# Mutating a nanobody against an Alteromonadales N-acetyltransferase

The binder covers a patch of this N-acetyltransferase where helices, rich in acidic side chains, meet neighbouring strands and a loop. It is a nanobody, with three binding loops called CDR1, CDR2 and CDR3. All structures and effects on binding described here are computed predictions, not laboratory measurements.

Target sequence: MISLRKMKADEYPAYCDYFIADYADDLAQNYGHSIEAATELAQQTLLSSLPDGIESKKHDLLCIELNSNSSKVIGYLWHSIKASDASTFIYDFYIEAQYRGSGYGKQALNQLENLLATVGIDQIKLRVAFNNQRALALYKEVGFAISGYNMSKKITAMTNNT

Starting nanobody: QVQLVETGGGLVQPGGSLRLSCAASGFTGIILPYGWARQVPGKGLEWVSYISIFGGTKYQDSVKGRFTISRDNAKSTVYLQMNSLKPEDTAVYYCATARRRGLYRIVFASWGQGTQVTVSS

Predicted starting complex, target first:
């Protein structure tokens, strides 16, 4: 059994380090950026998304805690509410590898749904990388439907002769 | 590829202080987590300290309270202030870029060449 709670201010720097590294890997894998360029893009994305850090309006930075006598953080869930269309967008959802395959991801999403219903949100949106088969399988199992594909093509520039 | 250059090592008496500097170049537009590790004679490489992109720090228990990691992002430089030095702090000190992998694991990635710190009377 797990619970969702707000991330503490002293946990935020560690979350940022994790997110930048993790998202940079995703960008490098999916769009062909060098790891250095992907890291810069991930950092810029984080800073532009969370201009006030953990206190940024309409953003919820949550920790996933395993319910036990010693309460242990096993993951993160970052989402942002768009009240104008009654939706939220999941920016990041992470569970430590040793806790995967035990249903905790499904529990976390179910608890998020229950929380969102109390504040009038009726849709959860996300993006999952094409090569992230584990996450895709979980999202399909809990009822997400594919709404489209994000695609990219690299363009080769020609050198001018003058 | 980030290139790292450590400076500030040397010979110091027990109880003394040194400040190590680690200058990053080659990809200086990026703000990264950093750490320090040391190679103690006759022992393996051991981590010393870590600093996050936004200033959170961690220390090995044997240096906690004596060593302070800090960073100046405008200069792309990381520092290790070492106070109350002991003979057992004698080592080659390496600066490294770091990556946080999940909640608890920190992996050092790109390494400097190292600087010798010798604590001896």
């Amino acid at each position: 059994m797990i619970s969702l709670r707000k991330m503490k201010a002293d946990e935020y720097p560690a979350y940022c380090d994790y997110f930048i590294a993790d998202y940079a890997d995703d960008l490098a894998q999916n769009y062909g950026h060098s790891i250095e360029a992907a890291t810069e893009l991930a950092q810029q994305t984080l800073l532009s998304s969370l201009p006030d850090g953990i206190e940024s309006k309409k953003h919820d930075l949550l920790c996933i805690e395993l319910n036990s006598n010693s309460s242990k953080v096993i993951g993160y869930l970052w989402h942002s509410i768009k009240a104008s269309d009654a939706s939220t967008f999941i920016y990041d959802f992470y569970i430590e590898a040793q806790y995967r395959g035990s249903g905790y991801g499904k529990q976390a999403l179910n608890q998020l749904e229950n929380l969102l219903a109390t504040v009038g949100i009726d849709q959860i949106k996300l993006r999952v990388a094409f090569n992230n088969q584990r996450a895709l399988a979980l999202y399909k199992e809990v009822g997400f439907a594919i709404s489209g594909y994000n695609m990219s093509k690299k363009i080769t520039a020609m050198t001018n002769n003058t | 590829q980030v290139q790292l250059v450590e400076t500030g090592g040397g010979l110091v008496q027990p109880g003394g202080s040194l400040r190590l500097s680690c200058a990053a170049s080659g990809f200086t537009g990026i703000i990264l987590p950093y750490g320090w590790a040391r190679q103690v004679p006759g022992k393996g490489l051991e981590w010393v300290s870590y600093i996050s992109i936004f200033g959170g720090t961690k220390y090995q228990d044997s240096v906690k309270g004596r060593f302070t990691i800090s960073r100046d992002n405008a200069k792309s430089t990381v520092y290790l202030q070492m106070n109350s030095l002991k003979p057992e702090d004698t080592a080659v000190y390496y600066c490294a870029t770091a990556r946080r992998r999940g909640l608890y694991r920190i992996v050092f990635a790109s390494w400097g060449q190292g600087t010798q710190v010798t604590v001896s009377s």

Numbering runs sequentially along each chain, without an antibody scheme. Mutations are always in the binder, and each mutant is built from and compared with the working design, the best one so far.

## I53->V + L103->P

Q: What do a smaller CDR2 side chain and a CDR3 proline do?

A: The mutant ranks higher and becomes the working design. V53 keeps the backbone hydrogen bond to target D17 but loses contact with target I20. P103 rests against target V73, Y76 and E96, giving up leucine's contacts with I74 and Y94. Binder R101 gains a backbone hydrogen bond to target Y94. Proline may steady the loop, though the two mutations cannot be credited separately.

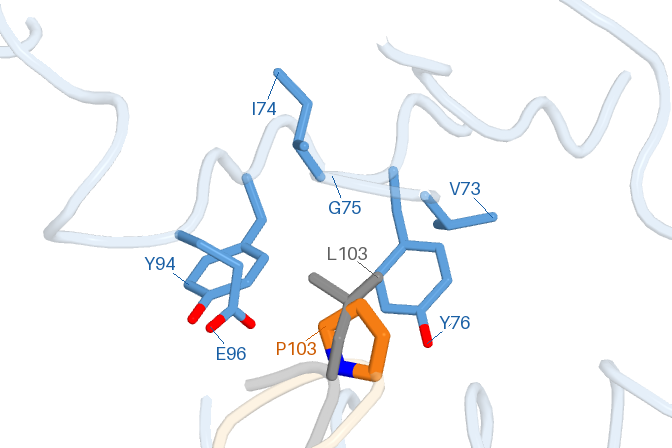
L103->P near target V73, Y76 and E96, with the old side chain gray, the new one orange and target residues blue. Each close-up shows one of several predicted models, with close polar atoms joined by dashes; the description keeps to bonds found in a majority of the models.

## R100->K + G102->L

Q: How does CDR3 fare with lysine for arginine and leucine for glycine?

A: It ranks far lower, and no reliable pose emerges. Binder R100 lies against target A14, D17 and Y18, while G102 grazes target Y18, Y76, Y94 and E96. Lysine keeps the charge but lacks arginine's flat tip, and leucine may crowd the glycine's space. Either could be responsible.

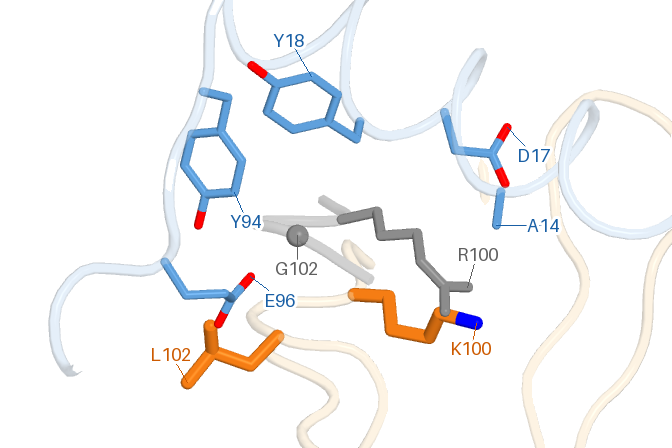
R100->K + G102->L overlaid on the working design's pose, near target D17, Y18 and Y94.

## R101->Y + P103->L

Q: What follows from tyrosine at 101 with leucine restored at 103?

A: The ranking is about the same, so the working design stays. Y101 loses arginine's salt bridge to target D25 and backbone bond to Y94. CDR2 also loses contacts with target D17 and P13. L103 spreads farther over the target's strands and adds a backbone hydrogen bond to E96, perhaps offsetting those losses.

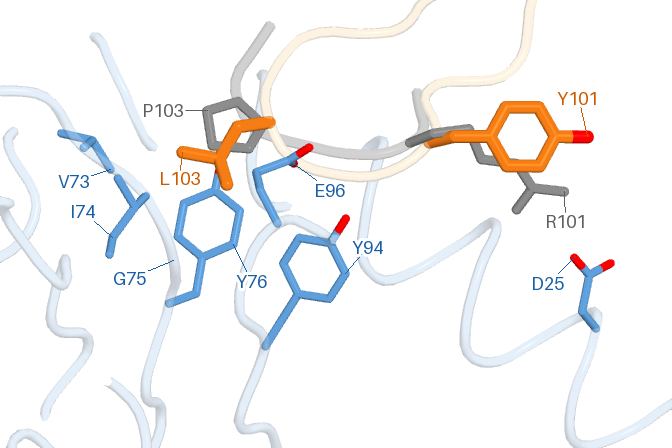
R101->Y + P103->L beside target D25, Y76, Y94 and E96.

## Y50->A + P103->T + R105->D

Q: What happens with alanine in CDR2 and threonine and aspartate in CDR3?

A: The modelled interaction gets much weaker. T103 forms hydrogen bonds with target V73 and E96, but binder positions 50 and 52 lose theirs to target D17, and binder R101 loses its salt bridge to D25. D105 makes no lasting contact, although turning a positive charge negative may be unfavorable near this acidic surface.

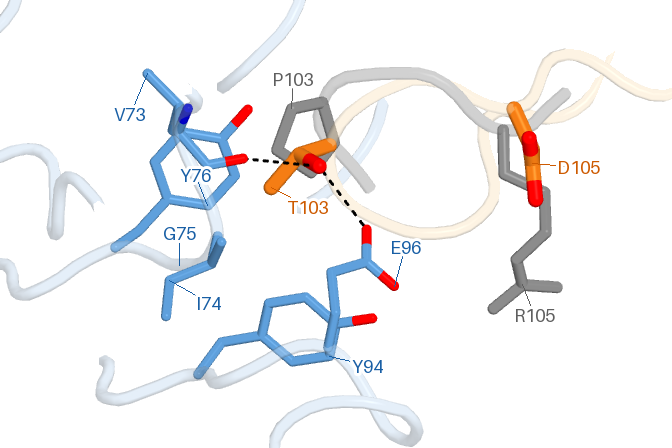
P103->T and R105->D with target V73, Y76, Y94 and E96.

## Y50->R + R101->V

Q: What if CDR2 gains an arginine and CDR3 gives one up?

A: Predicted binding is essentially unchanged, and neither mutation is kept. R50 does not replace tyrosine's hydrogen bond to target D17. V101 cannot form the salt bridge to target D25 but retains the backbone bond to Y94. Neither original side chain seems indispensable here.

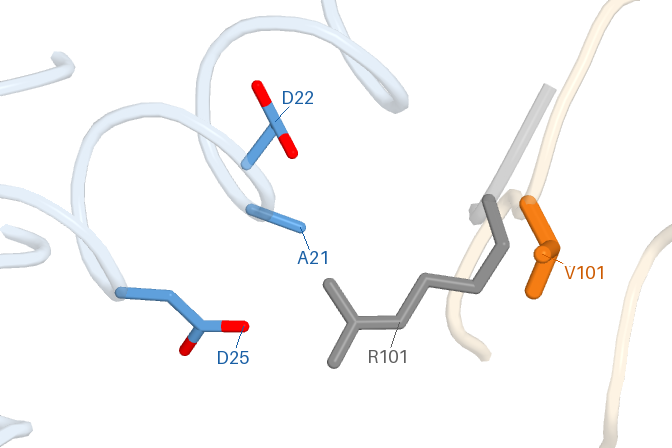
R101->V opposite target A21, D22 and D25.

## G55->D + R100->I

Q: How do aspartate in CDR2 and isoleucine in CDR3 affect the ranking?

A: It hardly moves, and the working design stands. Binder position 55 makes no lasting target contact with either residue. I100 loses target A14 but still leans on D17 and Y18, suggesting that nonpolar bulk can stand in for arginine's charge.

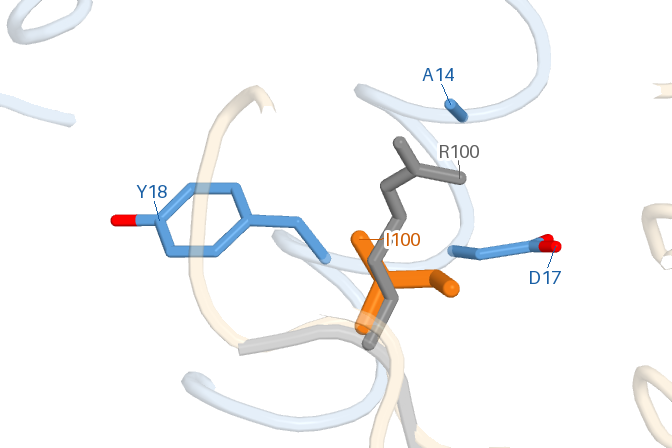
R100->I beside target A14, D17 and Y18.

## R101->M + G102->T

Q: What comes of methionine and threonine at adjacent CDR3 positions?

A: The pair is expected to hurt. M101 loses both the salt bridge to target D25 and the backbone bond to Y94. T102 makes only glancing contacts, while binder P103 shifts from target V73 and E96 toward Y18 and Y94. Earlier mutants tolerate losing R101, so threonine may be distorting the loop, though it is not tested alone.

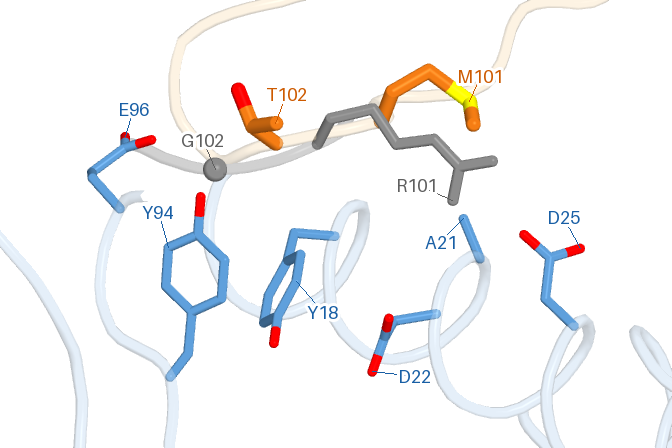
R101->M + G102->T near target Y18, D25, Y94 and E96.

## I31->L + S52->D

Q: What is the effect of leucine in CDR1 with aspartate in CDR2?

A: These mutations are expected to reduce affinity sharply. Binder position 31 only brushes target Q43 before and after. S52, however, hydrogen-bonds to target D17, and D52 puts a negative charge beside that negative carboxylate. Repulsion is the likeliest explanation. Binder F54 also loses touch with target L47.

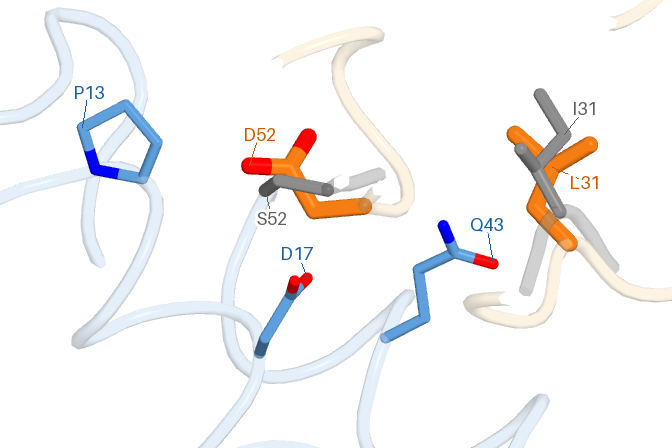
I31->L + S52->D with target P13, D17 and Q43.

## I30->V + Y104->S

Q: What does shrinking one side chain each in CDR1 and CDR3 do?

A: The mutant ranks about level and is set aside. V30 touches target E40 as well as T39. S104 gives up tyrosine's contacts with target K72 and V73 but hydrogen-bonds to E96 through backbone and side chain. The exchange appears roughly even.

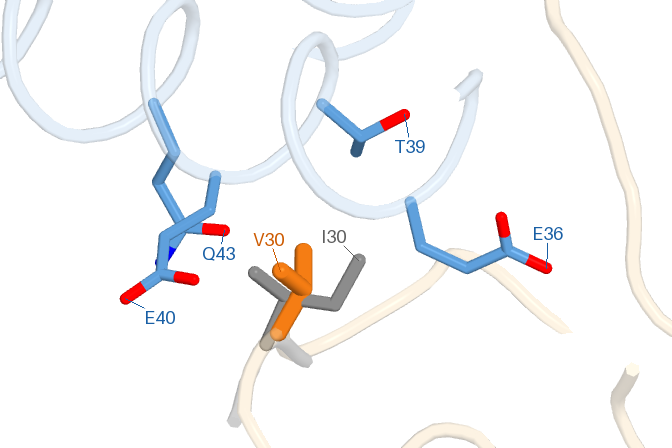
I30->V beside target E36, T39, E40 and Q43.

## R100->T + Y104->F

Q: How do threonine at 100 and phenylalanine at 104 fare together?

A: They rank much lower, and the model cannot place the binder with confidence. F104 lacks the hydroxyl available to bond with the backbone of target V73, though the serine mutant copes without that bond. Threonine may be too small and polar to cover target D17 and Y18 as arginine or isoleucine does.

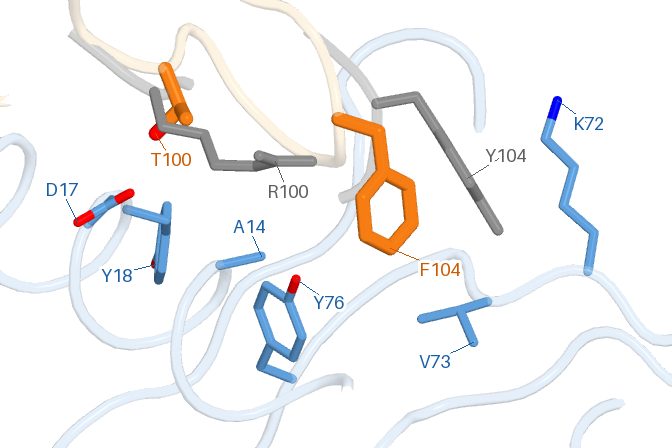
R100->T + Y104->F overlaid on the working design's pose, near target D17, Y18, K72 and V73.

## I30->V + A98->I + Y104->N

Q: What if valine at 30 comes with isoleucine and asparagine in CDR3?

A: The modelled interaction gets stronger, and all three mutations enter the working design. N104 keeps the contact with target K72 and the hydrogen bond to V73's backbone, while adding hydrogen bonds to E96. Its amide thus combines what tyrosine and serine each offer. V30 again reaches target E40, and binder P103 gains target I74 and Y94. Asparagine is a plausible cause, but I98, despite making no lasting target contact, could help shape the loop.

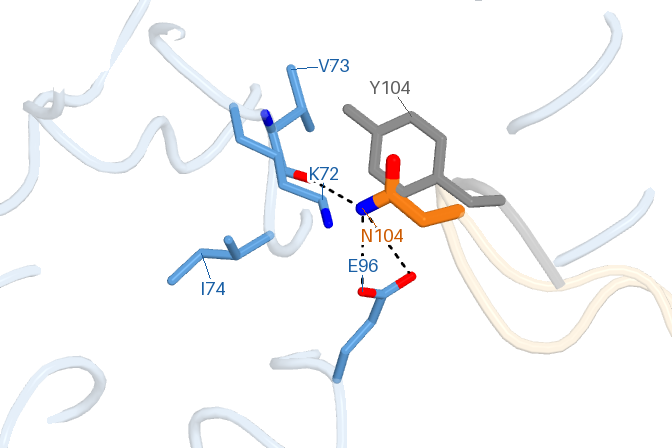
Y104->N among target K72, V73, I74 and E96.

## R100->I + N104->I

Q: What happens with isoleucine at both of these CDR3 positions?

A: The mutant ranks lower. I100 behaves as before, touching target D17 and Y18 but not A14. I104 keeps the backbone bond to target E96 but cannot make asparagine's side-chain hydrogen bonds to V73 and E96. Since I100 is tolerated earlier, suspicion falls on position 104.

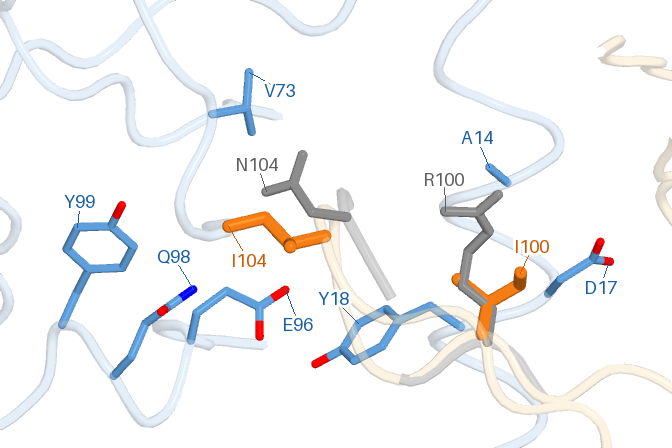
R100->I + N104->I near target D17, Y18, V73 and E96.

## V30->I + V53->I + P103->L

Q: What does restoring three starting residues do?

A: It is expected to hurt badly. I30 loses target T39, and I53 picks up Q43. L103 gains a backbone bond to target E96 but loses Y94. Binder R101 also loses its bond to target Y94, and binder N104 its contact with K72. The larger side chains may unsettle the loops, but leucine at 103 is tolerated in another combination, so no single cause is clear.

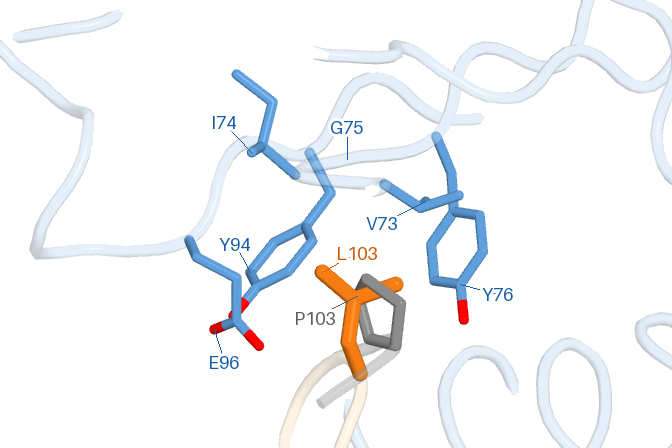
P103->L against target V73, Y76, Y94 and E96.

## P33->K + F54->W + R100->A

Q: How does a mutation in each CDR play out?

A: The mutant ranks far lower, with no dependable pose. In the working design, P33 and R100 both adjoin target D17, while F54 meets target C16, I20 and L47. Alanine removes most of the side chain at 100, and lysine and tryptophan may not fit their sites. The effects cannot be separated.

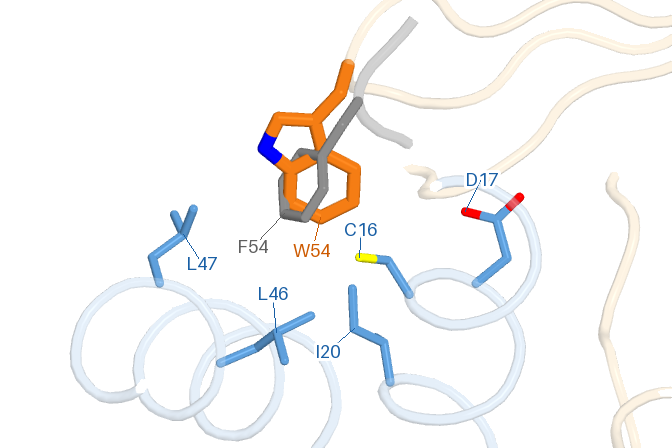
F54->W overlaid on the working design's pose, near target C16, I20 and L47.

## Y50->L + N104->M

Q: What do leucine in CDR2 and methionine in CDR3 change?

A: Expected affinity stays about the same, and the working design is retained. Y50 only skims target A14 and D17 here, so L50 has little to lose. M104 keeps the contact with target K72 and the backbone bond to E96 but drops the side-chain hydrogen bonds. Those bonds are therefore not essential, and the earlier isoleucine may suffer from its branched shape.

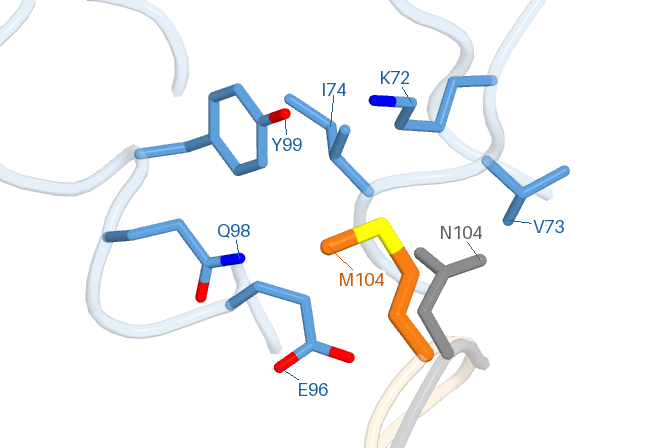
N104->M beside target K72, V73 and E96.

## F54->L + G56->A

Q: What results from leucine and alanine in CDR2?

A: The pair is expected to enhance affinity and is carried forward. L54 keeps target C16 but trades I20 and L47 for Y12 and P13. A56 settles against target P13, which glycine only grazes. Both nonpolar side chains plausibly suit this end of the helix, though their shares are unknown. Elsewhere, binder Q1 gains a backbone hydrogen bond to target E36, and binder F27 reaches T39.

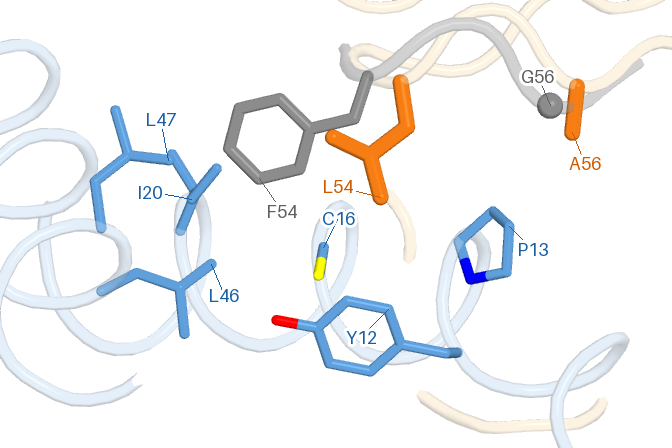
F54->L + G56->A near target Y12, P13, C16 and I20.

## P33->Y + R100->G

Q: What follows from tyrosine in CDR1 and glycine in CDR3?

A: The ranking drops steeply, and the binder's placement becomes uncertain. Both original binder residues lie against target D17. Tyrosine may crowd that spot, while glycine leaves no side chain to cover target A14 and Y18 and probably loosens CDR3.

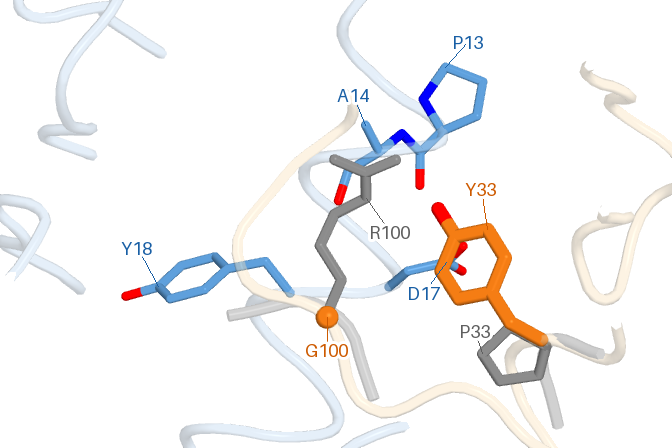
P33->Y + R100->G overlaid on the working design's pose, near target A14, D17 and Y18.

## The resulting design

The best design carries I30->V + I53->V + F54->L + G56->A + A98->I + L103->P + Y104->N. It ranks far higher than the start, and its interface is predicted with confidence.

Final nanobody: QVQLVETGGGLVQPGGSLRLSCAASGFTGVILPYGWARQVPGKGLEWVSYISVLGATKYQDSVKGRFTISRDNAKSTVYLQMNSLKPEDTAVYYCATIRRRGPNRIVFASWGQGTQVTVSS

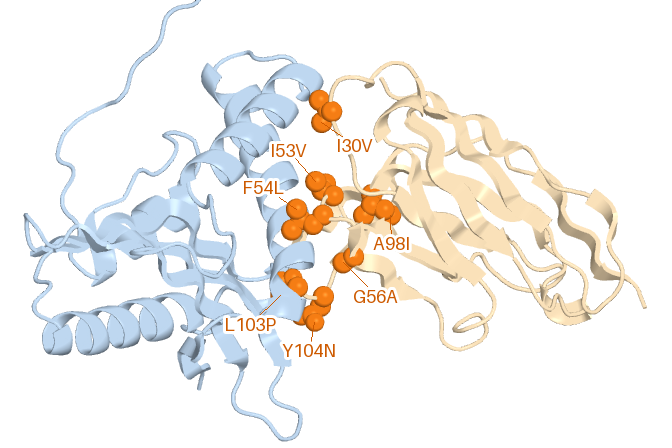
The whole final complex, with the target pale blue, the binder pale orange and side chains that differ from the start as orange spheres.

## What this target wants from a binder

The predictions favor a binder that surrounds target D17 with P33, R100 and hydrogen bonds from Y50 and the backbone of V53. Position 100 seems to need bulk: arginine serves and isoleucine can substitute, whereas every mutant with lysine, threonine, alanine or glycine there loses its pose, always alongside other mutations.

At the target's strands and E96, the favored CDR3 has G102, P103 and N104, with methionine tolerated at 104. Binder R99 and R101 complement target D25, though R101 is replaceable, as is Y50. Modest nonpolar side chains suit the helices: L54 and A56 near target P13, and V30 near T39 and E40.

The predictions argue against a negative charge at binder position 52 and, less firmly, against larger residues at 33 or 102. Because all mutations are tested in groups, these preferences for individual positions remain inferences.